The surface that this antibody Fv covers on HigA, a bacterial addiction module antidote protein, has a mixed character. A loop near the N-terminus is rich in arginine and lysine, while the neighbouring helices display glutamates beside a patch of nonpolar side chains. All structures and binding changes described here are a computer model's predictions, not experimental observations.

Target sequence: MKMKTRTRKPTSVGEMLNEEFLIPLKLTQKVFADHLGVDVKTINRLINGRTSVTATLALKIASALGTTPEFWMNLQIATDLWELQNTKIKLPGQISA

Starting antibody: VH: EVQLVESGGGLVQPGGSLRLSCAASGYTIDDSTMNWVRQAPGKGLEWVGMILVEYDYSRYNQKFKDRFTISVDKSKNTLYLQMNSLRAEDTAVYYCARTSPERFKYYFAYWGQGTLVTVSS VL: DIQMTQSPSSLSASVGDRVTITCRASKTVSNNLAWYQQKPGKAPKLLIYSTSSLQSGVPSRFSGSGSGTDFTLTISSLQPEDFATYYCQQYYPSPLTFGQGTKVEIK

Predicted complex (target, then binder):
Amino acid sequence: MKMKTRTRKPTSVGEMLNEEFLIPLKLTQKVFADHLGVDVKTINRLINGRTSVTATLALKIASALGTTPEFWMNLQIATDLWELQNTKIKLPGQISA
Amino acid sequence: EVQLVESGGGLVQPGGSLRLSCAASGYTIDDSTMNWVRQAPGKGLEWVGMILVEYDYSRYNQKFKDRFTISVDKSKNTLYLQMNSLRAEDTAVYYCARTSPERFKYYFAYWGQGTLVTVSS
Amino acid sequence: DIQMTQSPSSLSASVGDRVTITCRASKTVSNNLAWYQQKPGKAPKLLIYSTSSLQSGVPSRFSGSGSGTDFTLTISSLQPEDFATYYCQQYYPSPLTFGQGTKVEIK
């Protein structure tokens, strides 16, 4: 089974959260953070790409915005794997069956 | 060449349901943002909603969110609009449309020719 | 929701005339504004995106200008094939909204 090859960097959790949810809903980072019960710096770091989304934070975001938590975690997975595709990381060979 | 072909329109009574289809060809919808836009006879254009197919995430014009559902069958390269609890004011030509590939730039370069839905007693 | 208001609702013009259609947004949309042409029985056709960018295959007599809340579509010399209804659309943020349309008719 092969993963779909992307031709461009996938949309990050931060980009998706800010551009498709906070801006259209007219929510500031502070109002959103208060609703989730988290520090506004946590939301700011996530939006600016300084931190990855955690499973706990994905659950809170999903509940607040009416998505699945997998939606947010899958964005993070896609971004992380895409970044590694563009590095010189050495990968081990497949173990023979 | 990119083509979008809607089908499934027709006459339905108030309170009824109907599912519209939009068959895409010339590209794979997997990476695209797909939309439904409607136009009542003699009236202007009204956005119904979109689906970010890659992320399986839908957004709706609020007036439709409880009655209309957008979905995709990737294996058939086909977009759907499920319409429930139809009313006379839902009578319109329904277009499917593909947005720009630019992120967050939701203008429509590709349109189908539309399918007519008539809601009447 | 951002309301898009077009002026005029209709106009009559002759071939060769310069035609100007305006579109006003109730709140700023930055430059996220598109223009479409629609002929009877046909789907809309994209003319302009990003306020002033001409879509591929669209004649250079079409141009767009404006910013923020006030936008203009100009046809520098009207041709017989330009008699149609024109719509503006803001495309960010959601929900996406269209102007009510401007019908351009033969004088």

Residues are numbered sequentially along each chain, not by an antibody convention. Each design is built on, and compared with, the best one so far, called the baseline.

## Design 1: heavy-chain 31 and 104

The swaps are heavy-chain Asp31 to Gly and Phe104 to Ile. The aspartate only grazes target Lys4, while the phenylalanine lies against target Glu15, Glu19 and Glu20. Predicted affinity for this pair is severely compromised.

The model finds no reliable bound arrangement. Isoleucine may be a poor substitute for a broad, flat ring, and glycine may loosen its loop, but the effects cannot be separated. Neither swap is kept.

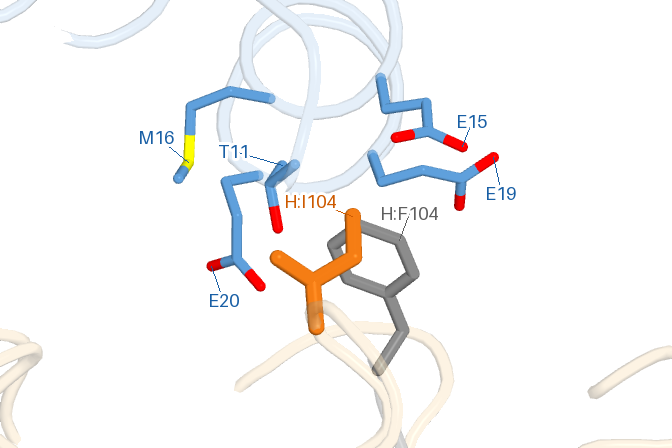
Heavy-chain Phe104 to Ile, with the old side chain in gray, the new one in orange, and target Thr11, Glu15, Met16, Glu19 and Glu20 in blue. Dashes in these pictures mark polar contacts in a single prediction; the discussion ignores those that don't recur across predictions.

## Design 2: heavy-chain 54

Heavy-chain Glu54 to Asp shortens a side chain that rests on target Arg6 and forms a salt bridge with it. The variant is predicted to bind more tightly than the baseline, and replaces it.

Asp54 pairs with both Lys4 and Arg6 of the target. Heavy-chain Asp31 gains a salt bridge to target Arg8, although heavy-chain Tyr55 leaves target Phe71. The same charge on a shorter tether probably lets the antibody sit better against the basic loop.

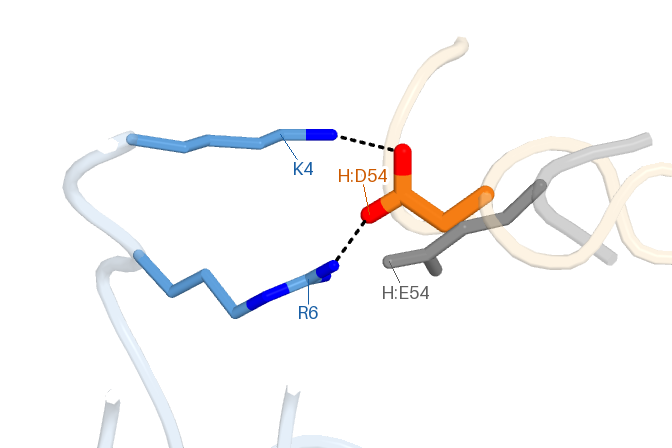
Heavy-chain Glu54 to Asp, with target Lys4 and Arg6.

## Design 3: heavy-chain 103 and 104

Heavy-chain Arg103 to Trp accompanies Phe104 to Tyr. The arginine lies along target Arg8 and Pro10 and hydrogen-bonds to Thr11 and the Lys9 backbone. The phenylalanine covers target Thr11, Glu15, Glu19 and Glu20. Incorporating both swaps is expected to reduce affinity sharply.

Both new rings find contacts, with tryptophan reaching target Leu75, but the antibody shifts. The hydrogen bond to target Lys9 disappears, as do the salt bridges to target Arg6 and Arg8. Extra aromatic bulk apparently cannot repay those polar losses, and the baseline stands.

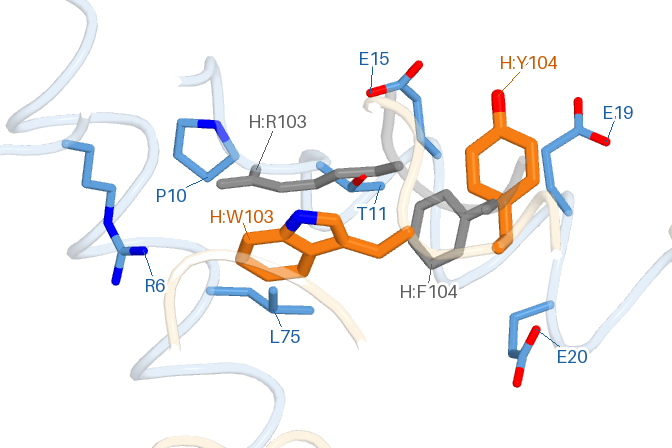
Heavy-chain Arg103 to Trp and Phe104 to Tyr, with the old antibody overlaid on the new pose, near target Arg6, Pro10, Thr11, Glu20 and Leu75.

## Design 4: heavy-chain 31 and 104

Here the swaps are heavy-chain Asp31 to Glu and Phe104 to Glu. The aspartate now pairs with target Arg8, and the ring sits over target Thr11, Glu15, Glu19 and Glu20. The variant is predicted to show far weaker binding than the baseline.

No dependable pose emerges, and both swaps are dropped. Placing a carboxylate among target glutamates plausibly causes repulsion, though lengthening heavy-chain residue 31 may also contribute.

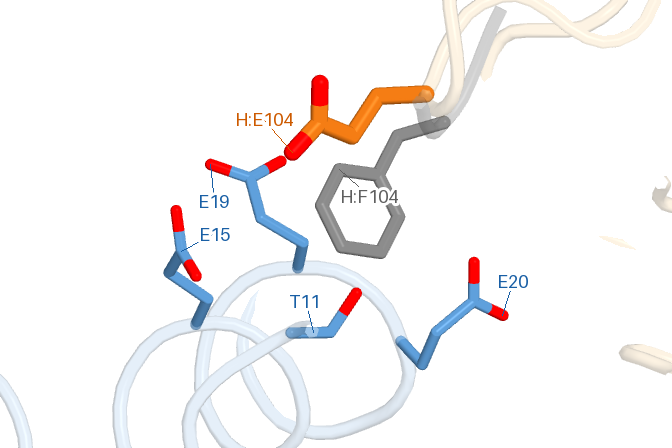
Heavy-chain Phe104 to Glu, overlaid on the earlier design's pose, with target Thr11, Glu15, Glu19 and Glu20.

## Design 5: heavy-chain 52 and 106

This design combines heavy-chain Leu52 to Phe and Tyr106 to Trp. The leucine touches target Met16, and the tyrosine leans on and hydrogen-bonds to target Glu20. In the model, the pair greatly weakens affinity for the target.

There is no trustworthy complex to inspect. Both replacements are larger and rigid, so crowding is a reasonable guess. Neither goes forward.

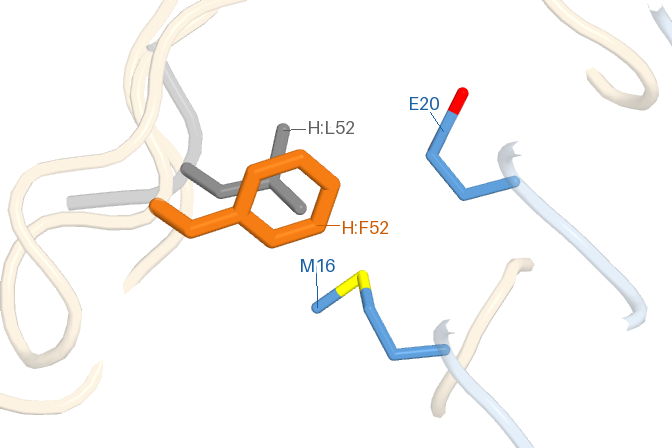
Heavy-chain Leu52 to Phe, with target Met16 and Glu20.

## Design 6: heavy-chain 52 and 99

Heavy-chain Leu52 to Met comes with Thr99 to Ala. The leucine contacts target Met16, whereas the threonine has no lasting contact with HigA. With these swaps, computed binding comes out stronger than for the baseline, and both are carried forward.

Met52 keeps target Met16 and also reaches Glu20, against which heavy-chain Arg59 now settles. Flexible methionine may fit this space better than branched leucine. Ala99 stays off the target but could influence its loop's shape, so neither swap can claim the gain alone.

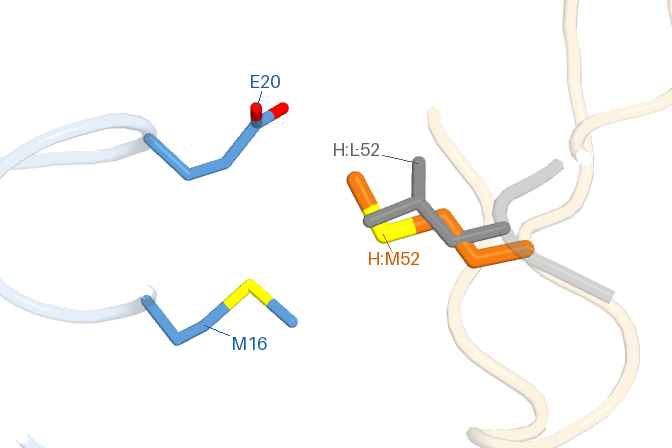
Heavy-chain Leu52 to Met, with target Met16 and Glu20.

## Design 7: heavy-chain 101 and light-chain 92

The swaps are heavy-chain Pro101 to Tyr and light-chain Tyr92 to His. The proline's backbone hydrogen-bonds to target Arg8. The light-chain tyrosine bonds to the backbone of target Glu19 and touches Glu19, Ile23 and Pro24. Predicted affinity is essentially unaltered, so the baseline stays.

Heavy-chain Tyr101 adds hydrogen bonds to target Thr7 and Arg8. Light-chain His92 preserves the backbone bond but rests only on target Pro24. Gains and losses may cancel, or the added bonds may be worth little in competition with water.

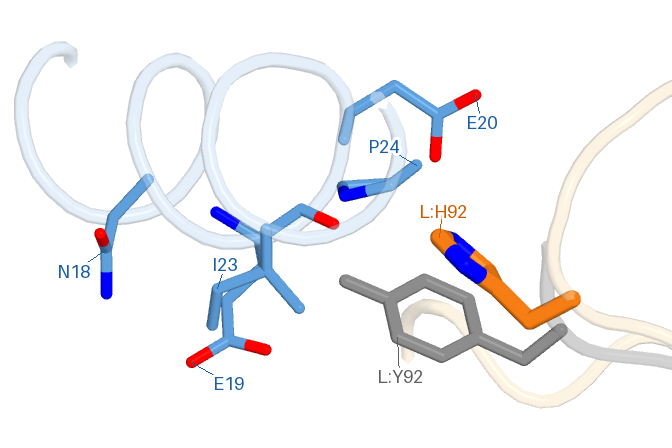
Light-chain Tyr92 to His, with target Glu19, Ile23 and Pro24.

## Design 8: heavy-chain 52 and 54

Heavy-chain Met52 to Arg is paired with Asp54 to Glu. The methionine lies against target Met16 and Glu20, and the aspartate pairs with target Arg6. The modelled variant binds much less tightly than the baseline and is set aside.

Arg52 bonds to target Thr11 and Glu20 but gives up Met16. Glu54 holds no stable contact, and heavy-chain Asp31 loses target Arg8. The new polar links seem insufficient to offset the lost nonpolar contact and salt bridges.

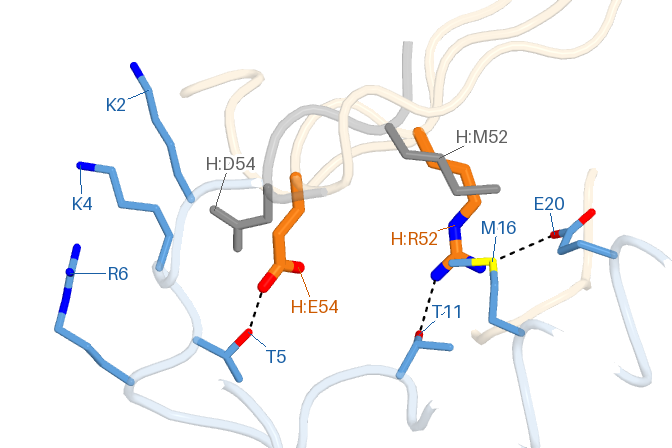
Heavy-chain Met52 to Arg and Asp54 to Glu, with target Arg6, Thr11, Met16 and Glu20.

## Design 9: heavy-chain 55 and 106

The swaps are heavy-chain Tyr55 to Arg and Tyr106 to His. Tyr55 hydrogen-bonds to the side chain and backbone of target Thr11 and nestles against Met16 and Leu75. Heavy-chain Tyr106 bonds to target Glu20. Incorporating the pair is predicted to reduce affinity greatly, and it is not kept.

Arg55 still touches target Leu75, but loses Thr11 and brings its positive charge near Arg6. Heavy-chain His106 has no steady partner. Lost hydrogen bonds and charge repulsion are both likely costs.

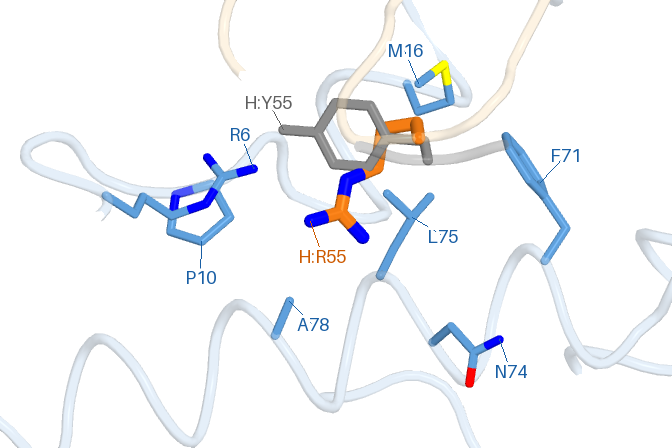
Heavy-chain Tyr55 to Arg, with target Arg6, Met16, Phe71 and Leu75.

## Design 10: heavy-chain 54

Heavy-chain Asp54 to Glu, made alone, lengthens the salt-bridge partner of target Arg6. This variant is expected to show weaker binding than the baseline, so aspartate remains.

Glutamate still pairs with target Arg6, yet the bridge from heavy-chain Asp31 to target Arg8 breaks. This mirrors Design 2 and suggests that side-chain length affects the fit beyond the immediate partner.

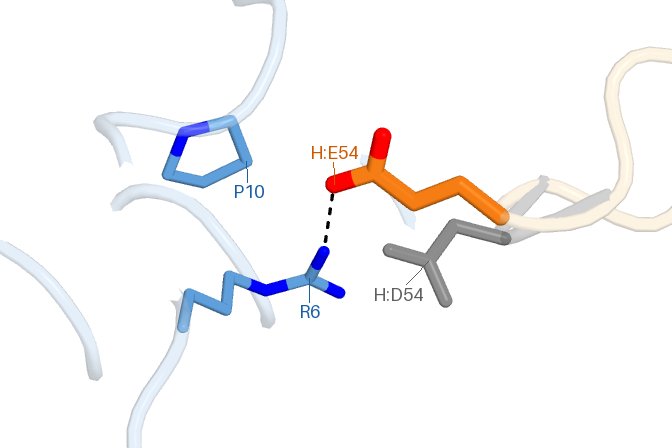
Heavy-chain Asp54 to Glu, with target Arg6 and Pro10.

## Design 11: heavy-chain 57 and 106

Heavy-chain Tyr57 to Leu joins Tyr106 to Arg. The first tyrosine sits against target Phe21 and Phe71, and the second hydrogen-bonds to target Glu20. By prediction, the pair leaves affinity about as it is, and the baseline is unchanged.

Leu57 touches both target phenylalanines plus Met16 and Glu20, while heavy-chain Arg106 forms a salt bridge to target Glu20. In this combination, an aliphatic side chain seems to cover the nonpolar patch adequately.

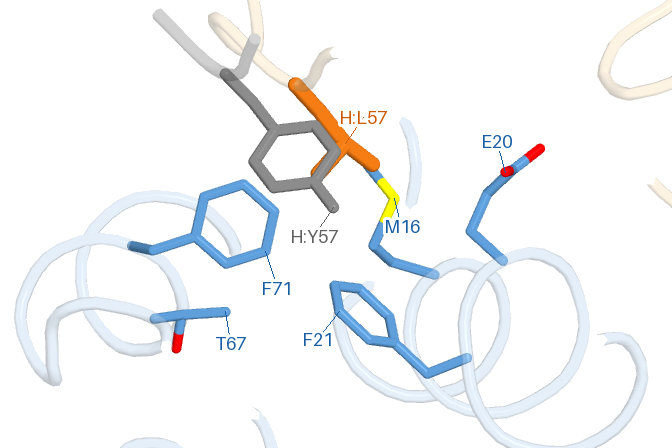
Heavy-chain Tyr57 to Leu, with target Met16, Glu20, Phe21 and Phe71.

## Design 12: heavy-chain 30 and light-chain 94

The swaps are heavy-chain Asp30 to Gln and light-chain Ser94 to Val. The aspartate has no persistent target contact, and the serine just brushes target Glu20. With both, computed binding comes out far weaker than for the baseline, and neither is retained.

The glutamine meets target Lys4, and the valine skims target Glu20 and Pro24. Heavy-chain Arg103 moves from target Arg8 toward Glu15, and heavy-chain Asp31 loses its salt bridge. Removing negative charge near the basic loop may matter, but the contacts do not fully explain so large a drop.

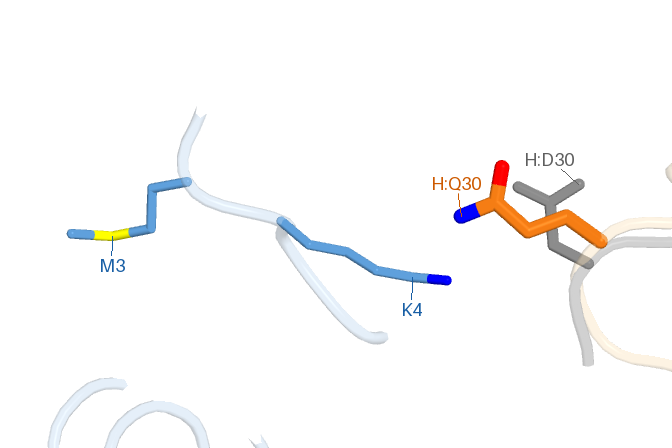
Heavy-chain Asp30 to Gln, with target Met3 and Lys4.

## Design 13: heavy-chain 54 and 103

Heavy-chain Asp54 to Ile accompanies Arg103 to Tyr. The aspartate pairs with target Arg6, and the arginine runs along the target loop from Arg8 to Thr11. Expected affinity is heavily compromised, so the baseline holds.

The model cannot place this variant with confidence. Isoleucine cannot form a salt bridge, and tyrosine is unlikely to reproduce arginine's hydrogen bonds, so either could undermine the hold on the loop.

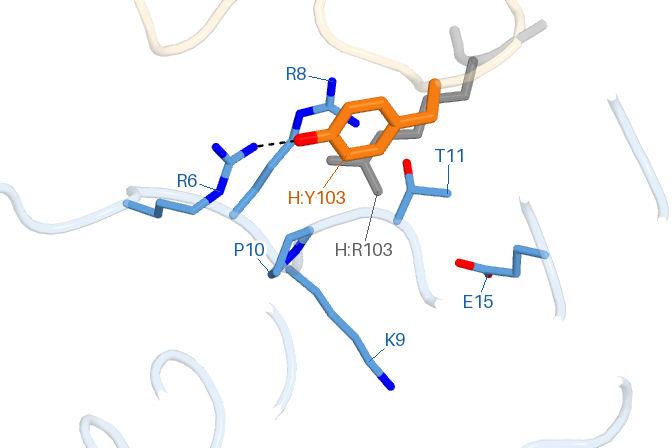
Heavy-chain Arg103 to Tyr, with target Arg8, Lys9, Pro10 and Thr11.

## Design 14: heavy-chain 106

Heavy-chain Tyr106 to Arg, on its own, replaces a hydrogen-bond partner of target Glu20. The variant is predicted to bind about as tightly as the baseline and is not adopted.

Arginine forms a salt bridge with target Glu20, and heavy-chain Tyr57 adds a hydrogen bond to it. Heavy-chain Met52 and Arg59, however, lose their close packing against that glutamate. The result looks like an even trade.

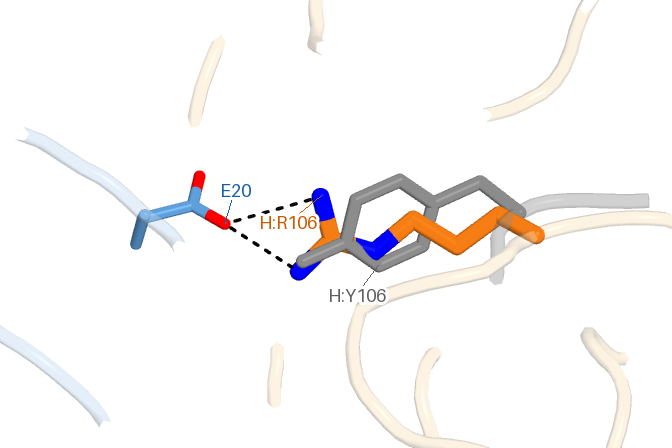
Heavy-chain Tyr106 to Arg, with target Glu20.

## Design 15: heavy-chain 106 and light-chain 92

Heavy-chain Tyr106 to Arg now comes with light-chain Tyr92 to Leu. The heavy-chain tyrosine bonds to target Glu20. The light-chain one bonds to the target Glu19 backbone and spans Glu19, Ile23 and Pro24. Incorporating both is predicted to boost affinity, making this the new baseline.

The arginine again pairs with target Glu20, and the leucine touches only target Pro24. Since the arginine alone is neutral, the gain points to the leucine, at least in this pairing. A smaller nonpolar group may sit more comfortably here, though its reduced contacts offer no clear explanation.

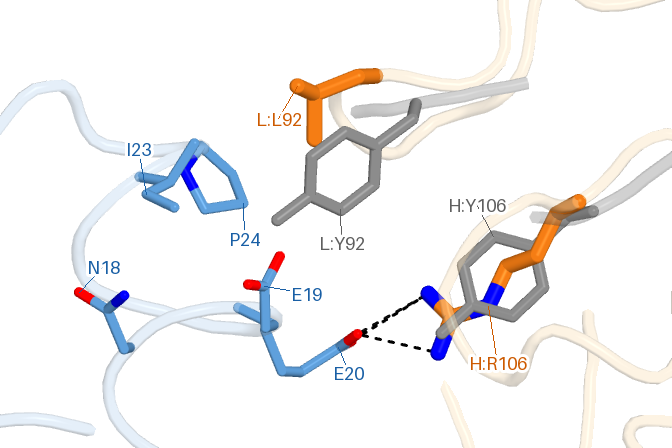
Light-chain Tyr92 to Leu and heavy-chain Tyr106 to Arg, with target Glu19, Glu20, Ile23 and Pro24.

## Design 16: heavy-chain 52 and 54

Heavy-chain Met52 to Leu and Asp54 to Glu restore the starting residues at positions that contact target Met16 and Arg6, respectively. In the model, this strongly weakens affinity, and both swaps are discarded.

The direct contacts survive, but heavy-chain Tyr57 loses its hydrogen bond to target Glu20 and light-chain Leu92 leaves target Pro24. Small differences in shape may thus carry across the interface. Design 10 implicates the glutamate, while the share due to position 52 is unknown.

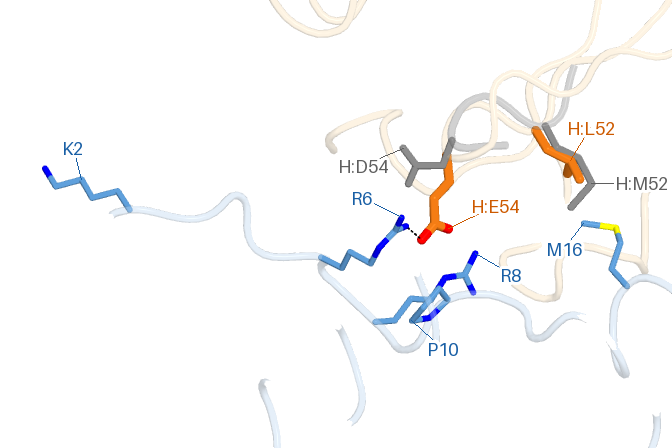
Heavy-chain Asp54 to Glu and Met52 to Leu, with target Arg6, Arg8, Pro10 and Met16.

## What the predictions favor

The best overall is Design 15, predicted to bind far better than the starting antibody, with a confidently modelled interface. It carries heavy-chain Leu52 to Met, Glu54 to Asp, Thr99 to Ala and Tyr106 to Arg, plus light-chain Tyr92 to Leu.

Final antibody: VH: EVQLVESGGGLVQPGGSLRLSCAASGYTIDDSTMNWVRQAPGKGLEWVGMIMVDYDYSRYNQKFKDRFTISVDKSKNTLYLQMNSLRAEDTAVYYCARASPERFKRYFAYWGQGTLVTVSS VL: DIQMTQSPSSLSASVGDRVTITCRASKTVSNNLAWYQQKPGKAPKLLIYSTSSLQSGVPSRFSGSGSGTDFTLTISSLQPEDFATYYCQQYLPSPLTFGQGTKVEIK

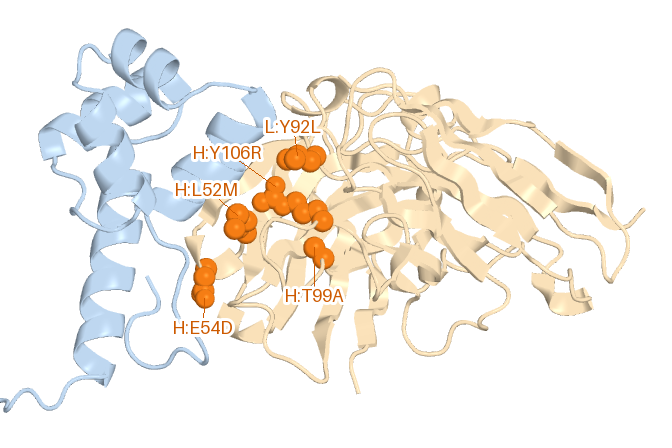
The whole final complex, with the target in pale blue, the antibody in pale orange and side chains that differ from the start as orange spheres.

Along HigA's basic loop, the predictions favor short acidic side chains, with heavy-chain Asp54 facing target Arg6 and heavy-chain Asp31 facing target Arg8. The preference for aspartate over glutamate at position 54 is the most cleanly isolated result. Heavy-chain Tyr55 and Arg103 supply hydrogen bonds around target Thr11, the arginine doing so despite the positive charge nearby.

Over the helices, the favored cover is largely nonpolar: heavy-chain Met52 and Phe104 at target Met16, tyrosine or possibly leucine at heavy-chain 57 against target Phe21 and Phe71, and light-chain Leu92 and Pro93 on target Pro24. Heavy-chain Arg59 and Arg106 pair with target Glu20, although tyrosine at 106 does about as well in the single-swap comparison.

The predictions discourage bulky or charged residues at heavy-chain 52, aromatics at 103, replacement of Tyr55 or Phe104, and removal of acids near the basic loop. These warnings all come from paired swaps, so they mark risks without assigning blame to any one residue.